# Fitting a helical minibinder to GrpE

This site on bacterial GrpE, the nucleotide exchange factor for DnaK, posed a problem of mixed chemistry. Its helices presented a long nonpolar surface bordered by acidic and basic side chains, so a binder had to cover the oily stretch while accommodating the charges around it.

Target sequence: MTKKEKTHPEVEEETQKTLSKEEELQEEIEKLKDKFLRTSAELENYRKRAEKEREETTKYAISTFARELLSVADNLRRAVESVPEKHDSPEKLLHSLMEGVEITEKELLSVFHKHSIEKIDPLGKPFDHHFHQAMFEQEDKDQPPGTVVHVLQVGYRLHGRLLRPALVGVVKGKKSDPIETP

Starting minibinder, 68 residues: GDDDEERLMAFLERFMDSIERFKREARSGSADDERLRRAIRDFLSSFFALVAFLEELLRREEEEERRQ

All structures and binding effects described here were predicted by computer, not measured. Each trial mutated the current lead, the best design so far, beginning with the starting sequence.

## Trial 1: E5D and L36N

E5D with L36N weakened predicted binding. On binder helix 1, the shorter D5 lost the salt bridge to target R161. On helix 2, polar N36 only grazed target L94, which leucine had covered. Binder E61 also lost its bridge to target R67.

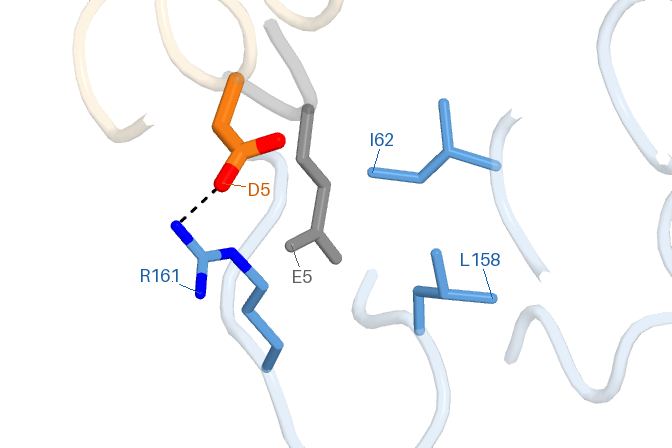
E5D near target I62, L158 and R161, with the old side chain gray, the new one orange and target residues blue. Throughout, dashed lines are the polar contacts of just the one model drawn; the description keeps to bonds found in a majority of the models.

## Trial 2: V51T and L58M

V51T and L58M left predicted binding about the same and were not kept. Binder position 51 stayed at the fringe of the interface. M58 retained target R67 but exchanged S63 and A66 for L70, apparently an even trade.

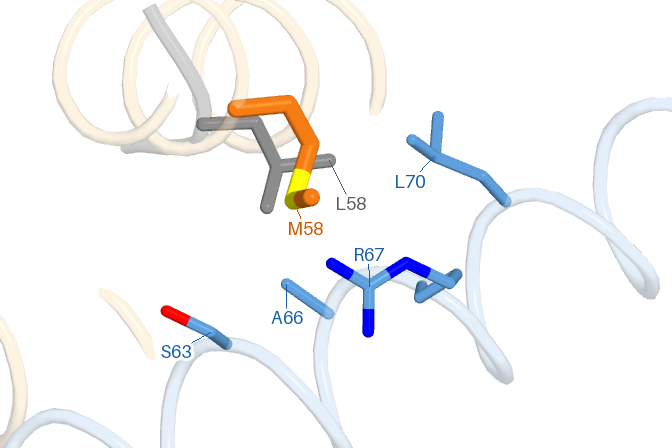
L58M beside target S63, A66, R67 and L70.

## Trial 3: A26V and F47V

The predicted effect of A26V with F47V was negative. V26 met target L94 and M98 as alanine had, while V47 kept target L76 but lost A73, suggesting that valine underfilled the ring's space. Binder D17 also lost its polar links to target Q153 and R164.

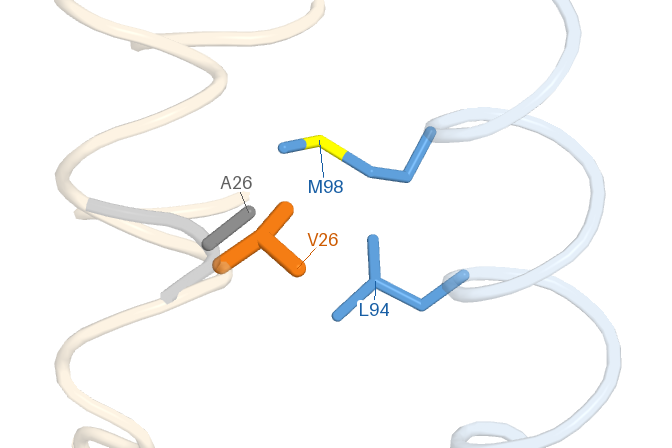
A26V beside target L94 and M98.

## Trial 4: F22H and L58D

F22H and L58D made predicted binding far weaker. F22 had nestled among target L94, L97, M98 and V101, and L58 against S63, A66 and R67. The mutant could not be placed reliably, so its contacts were unknown, but burying polar groups in both patches was probably costly.

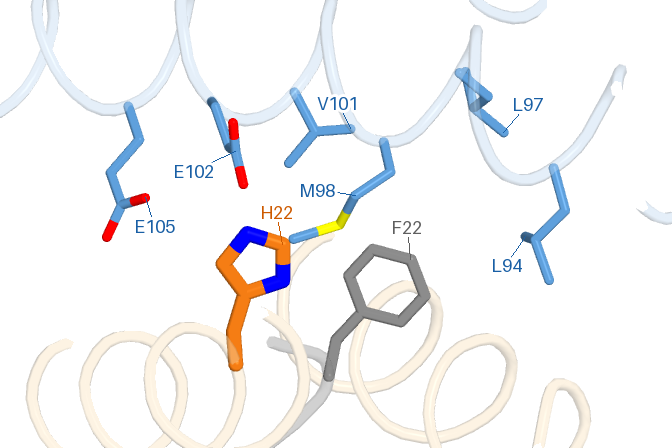
F22H with target L94, L97, M98 and V101.

## Trial 5: E5N and E61Q

E5N with E61Q had a roughly neutral predicted effect, leaving the current lead in place. The amides gave up salt bridges to target R161 and R67 and a hydrogen bond to S63, while N5 settled against target I62. Those outlying polar links therefore seemed dispensable.

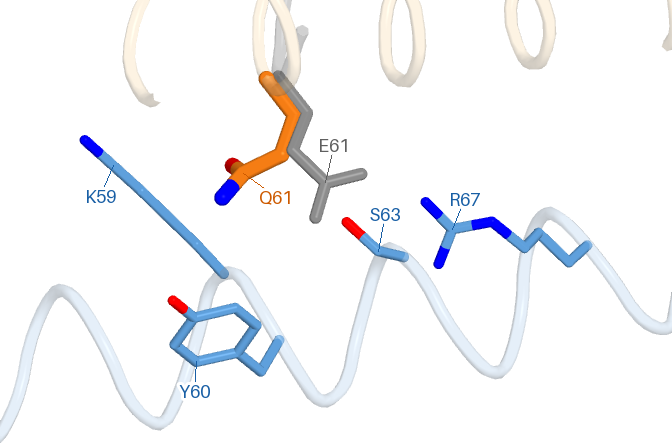
E61Q near target K59, Y60, S63 and R67.

## Trial 6: E5D and E13N

Predicted binding was weaker with E5D and E13N. This time D5 preserved the bridge to target R161. N13 still lay against target R164 but could no longer pair with its charge, a plausible cost. Binder M16 also lost contact with target L109.

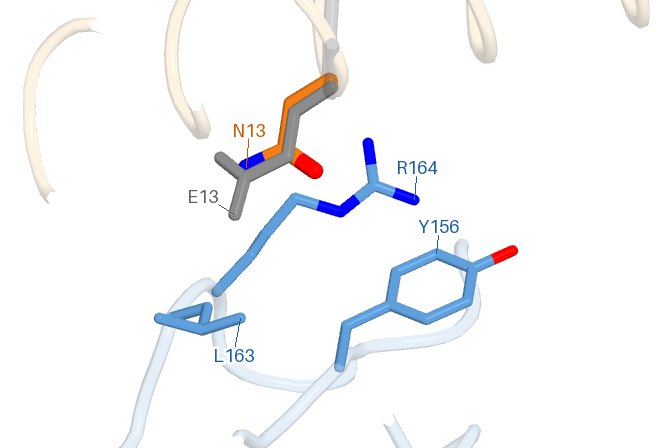
E13N beside target Y156, L163 and R164.

## Trial 7: I19Y and K23Y

I19Y and K23Y had a strongly negative predicted effect. I19 had rested on target V101 and E105, while K23 had met M98 and formed a salt bridge with E105. No dependable arrangement emerged for the mutant; bulky rings one helical turn apart may have crowded the interface.

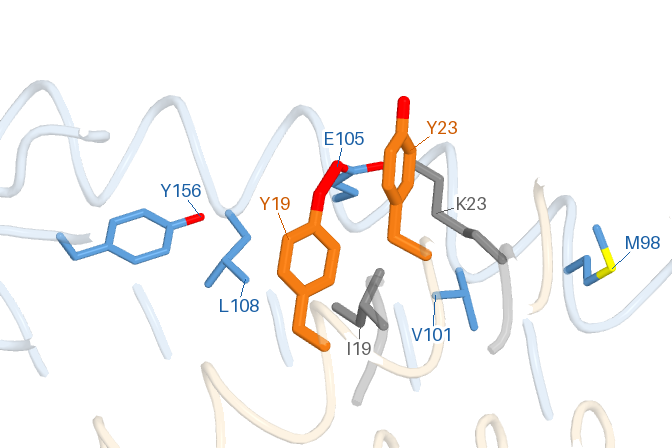
I19Y and K23Y with target M98, V101, E105, L108 and Y156.

## Trial 8: E5D and I19M

Combining E5D with I19M gave weaker predicted binding. D5 still paired with target R161, and M19 still met V101 and E105, so their own contacts offered no explanation. Nearby, however, binder M16 again parted from target L109.

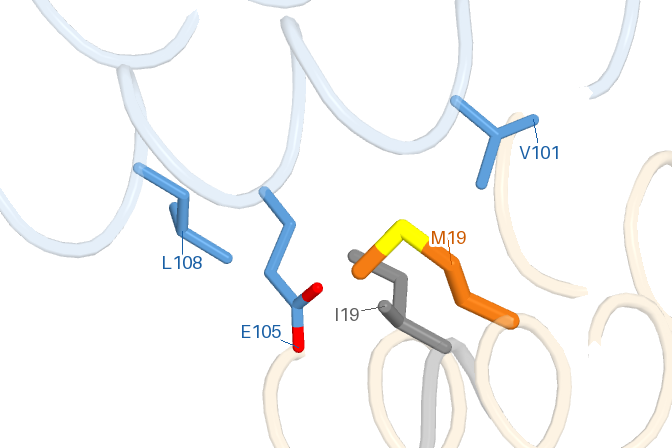
I19M beside target V101, E105 and L108.

## Trial 9: F15Y and I40Q

With F15Y and I40Q, predicted binding became far weaker. Y15 remained on target L108 and Q40 on L97, although binder M16 lost target L109. Placing a hydroxyl and an amide against leucines, which offer no side-chain hydrogen bonds, may have cost more than these modest contact changes implied.

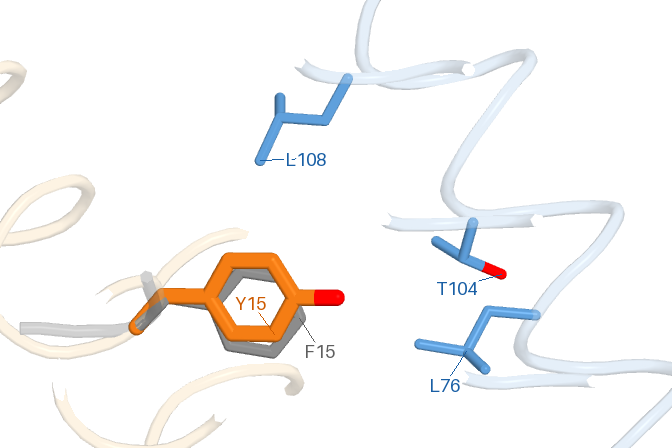
F15Y near target L76, T104 and L108.

## Trial 10: R14A and I19M

R14A with I19M had a negative predicted effect. Binder position 14 made no lasting target contact in either form. M19 kept isoleucine's partners, but binder L12 lost target L69 and binder M16 lost target L109. Together with trial 8, this suggested that methionine disturbed neighboring packing, though I19M was never tested alone.

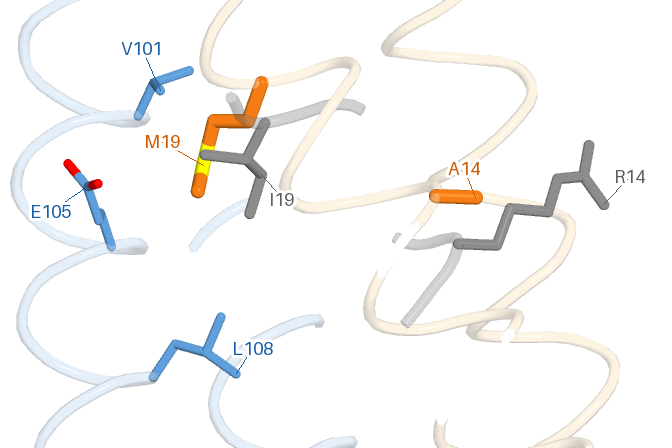
I19M and R14A with target V101, E105 and L108.

## Trial 11: L8I and F15W

L8I and F15W left predicted binding essentially unchanged and were not adopted. I8 preserved the contact with target F65, and the larger W15 reached beyond target L108 to L76 and T104, while binder E61 lost its bridge to target R67. Both positions appeared to tolerate these hydrophobic substitutes.

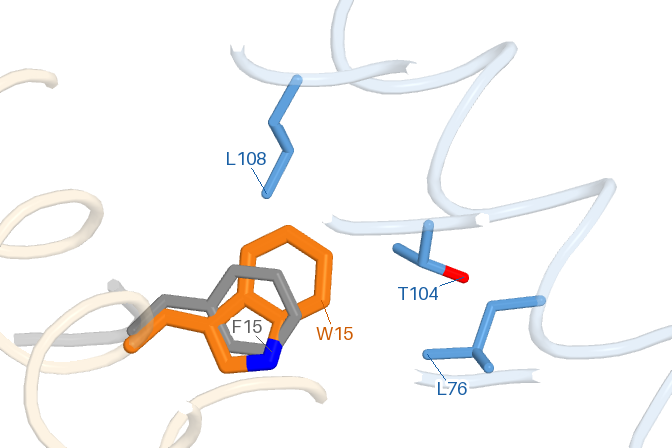
F15W beside target L76, T104 and L108.

## Trial 12: L8V and M9V

L8V and M9V greatly weakened predicted binding. V8 only brushed target F65, and V9 kept target L163 but traded I117 for Y156. Binder L12 lost target L69, and binder E61 its hydrogen bond to target S63. The valines were perhaps too short to seat this end of helix 1.

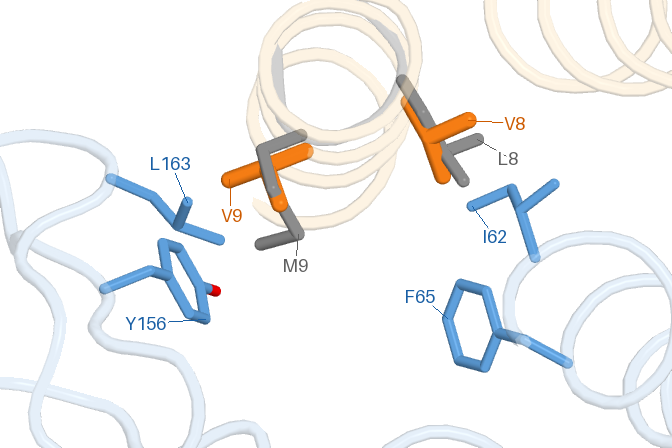
M9V and L8V near target I62, F65, Y156 and L163, with the old binder overlaid on the new pose.

## Trial 13: R27K and E64Q

The predicted effect of R27K and E64Q was about neutral, so the starting design remained the current lead. K27 gave up arginine's contact with target M98 and its bridge to E102. Q64 replaced a salt bridge to target K59 with a hydrogen bond. Neither charge pair seemed essential.

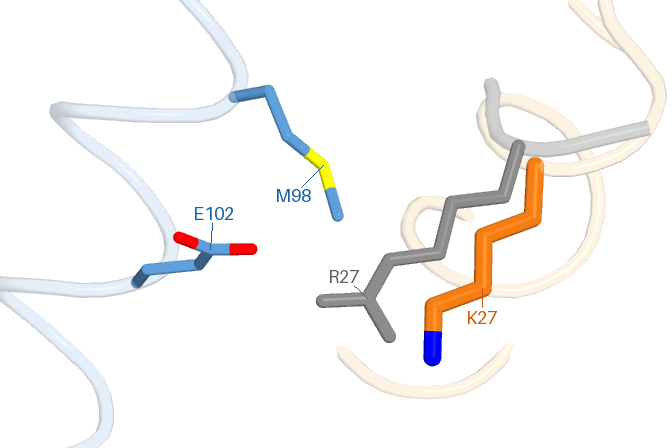
R27K near target M98 and E102.

## Trial 14: M16F and F22S

Predicted binding was far weaker after M16F and F22S. Flexible M16 had fitted among target L108, L109, F112 and Y156, and F22 had covered the patch around M98. The mutant's position was too uncertain to interpret. A rigid ring at 16, a small polar group at 22, or both could have been responsible.

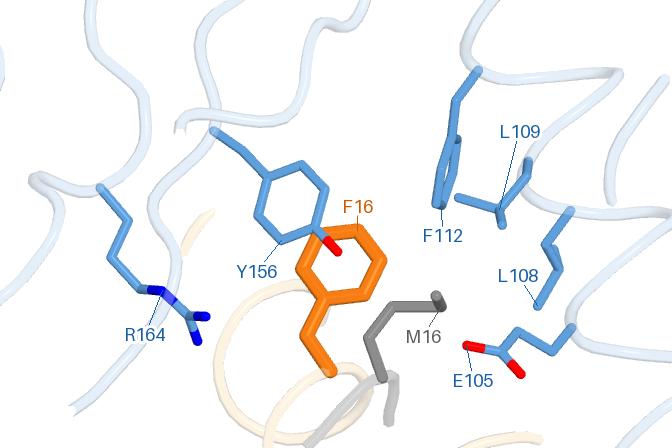
M16F with target L108, L109, F112 and Y156.

## Trial 15: E20D and F22L

E20D and F22L strengthened predicted binding, and both entered the current lead. D20, like glutamate, bridged to target K119 while lying near the like-charged E105. L22 retained only target M98 from the ring's partners, and binder A26 lost target L94. These contacts did not explain the gain, and neither mutation could be credited alone.

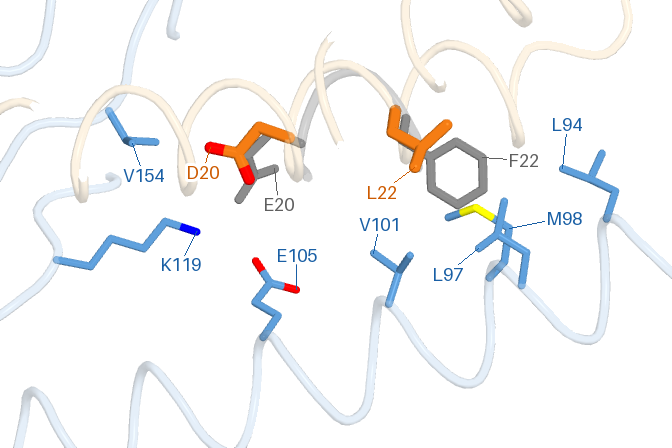
F22L and E20D with target L94, L97, M98, V101, E105 and K119.

## Trial 16: M9Y and V51D

Adding M9Y and V51D had a positive predicted effect, and both were carried forward. Y9 lay against target L163, whereas M9 in the current lead had met I117. V51 had only skimmed the target, but D51 formed a salt bridge with target R77, as did binder E55. This pairing may have outweighed repulsion from nearby target D74, although tyrosine could also have contributed.

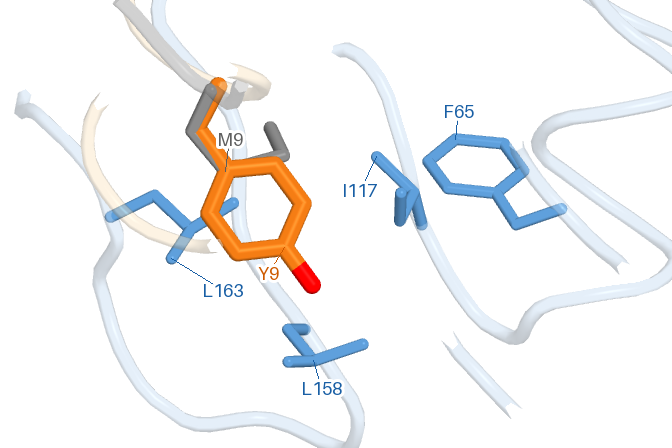
M9Y near target F65, I117, L158 and L163.

## Trial 17: F47N and F48Y

F47N and F48Y made predicted binding far weaker than that of the current lead. F47 had covered target A73, L76 and R77, which N47 scarcely reached. Binder position 48 had no persistent target contact before or after, so losing the ring at 47 was the likelier cause. Helix 1 contacts also shifted, with binder M16 losing target L108 and L109.

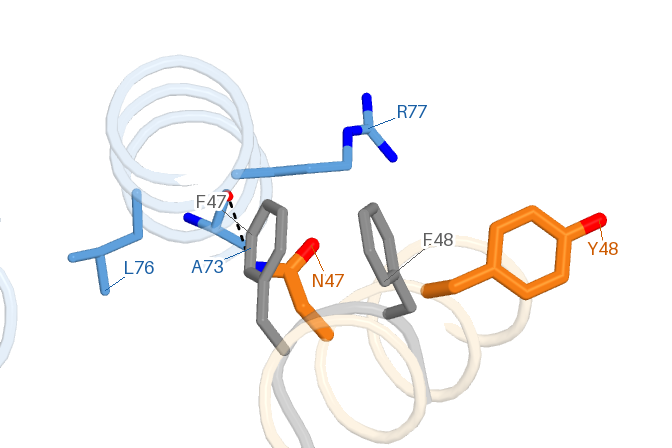
F47N and F48Y with target A73, L76 and R77.

## The design carrying M9Y, E20D, F22L and V51D

The best design came from trial 16, with predicted binding far stronger than at the start and a confidently modelled interface.

Final sequence: GDDDEERLYAFLERFMDSIDRLKREARSGSADDERLRRAIRDFLSSFFALDAFLEELLRREEEEERRQ

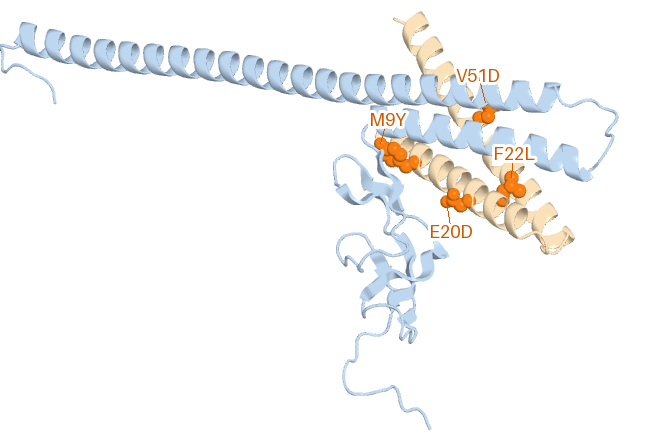
The final complex, with the target pale blue, the binder pale orange and side chains that differ from the start as orange spheres.

## What the predictions favored

The predictions favored a hydrophobic face spanning both binder helices. On helix 1, L8, Y9, L12, F15, M16, I19 and L22 covered the target from F65 and L163 to M98. On helix 2, L36, I40, F43, F47, L54 and L58 ran from target L94 past L76 to A66. Positions 15 and 47 appeared to suit nonpolar aromatic rings, 19 suited isoleucine, and leucine sufficed at 22. Every variant that separated binder M16 from target L109 had weaker predicted binding.

Around this face, the favored design set acids against target bases: E13 and D17 at R164, D20 at K119, and D51 and E55 at R77. Binder K23 paired with target E105, while bridges from binder positions 5, 27, 61 and 64 seemed more negotiable.

Because mutations came in pairs, these preferences remained inferences. The predictions argued against polar replacements at 22, 36, 40, 47 and 58, shortening both 8 and 9 to valine, placing tyrosines at both 19 and 23, and removing the charge at 13.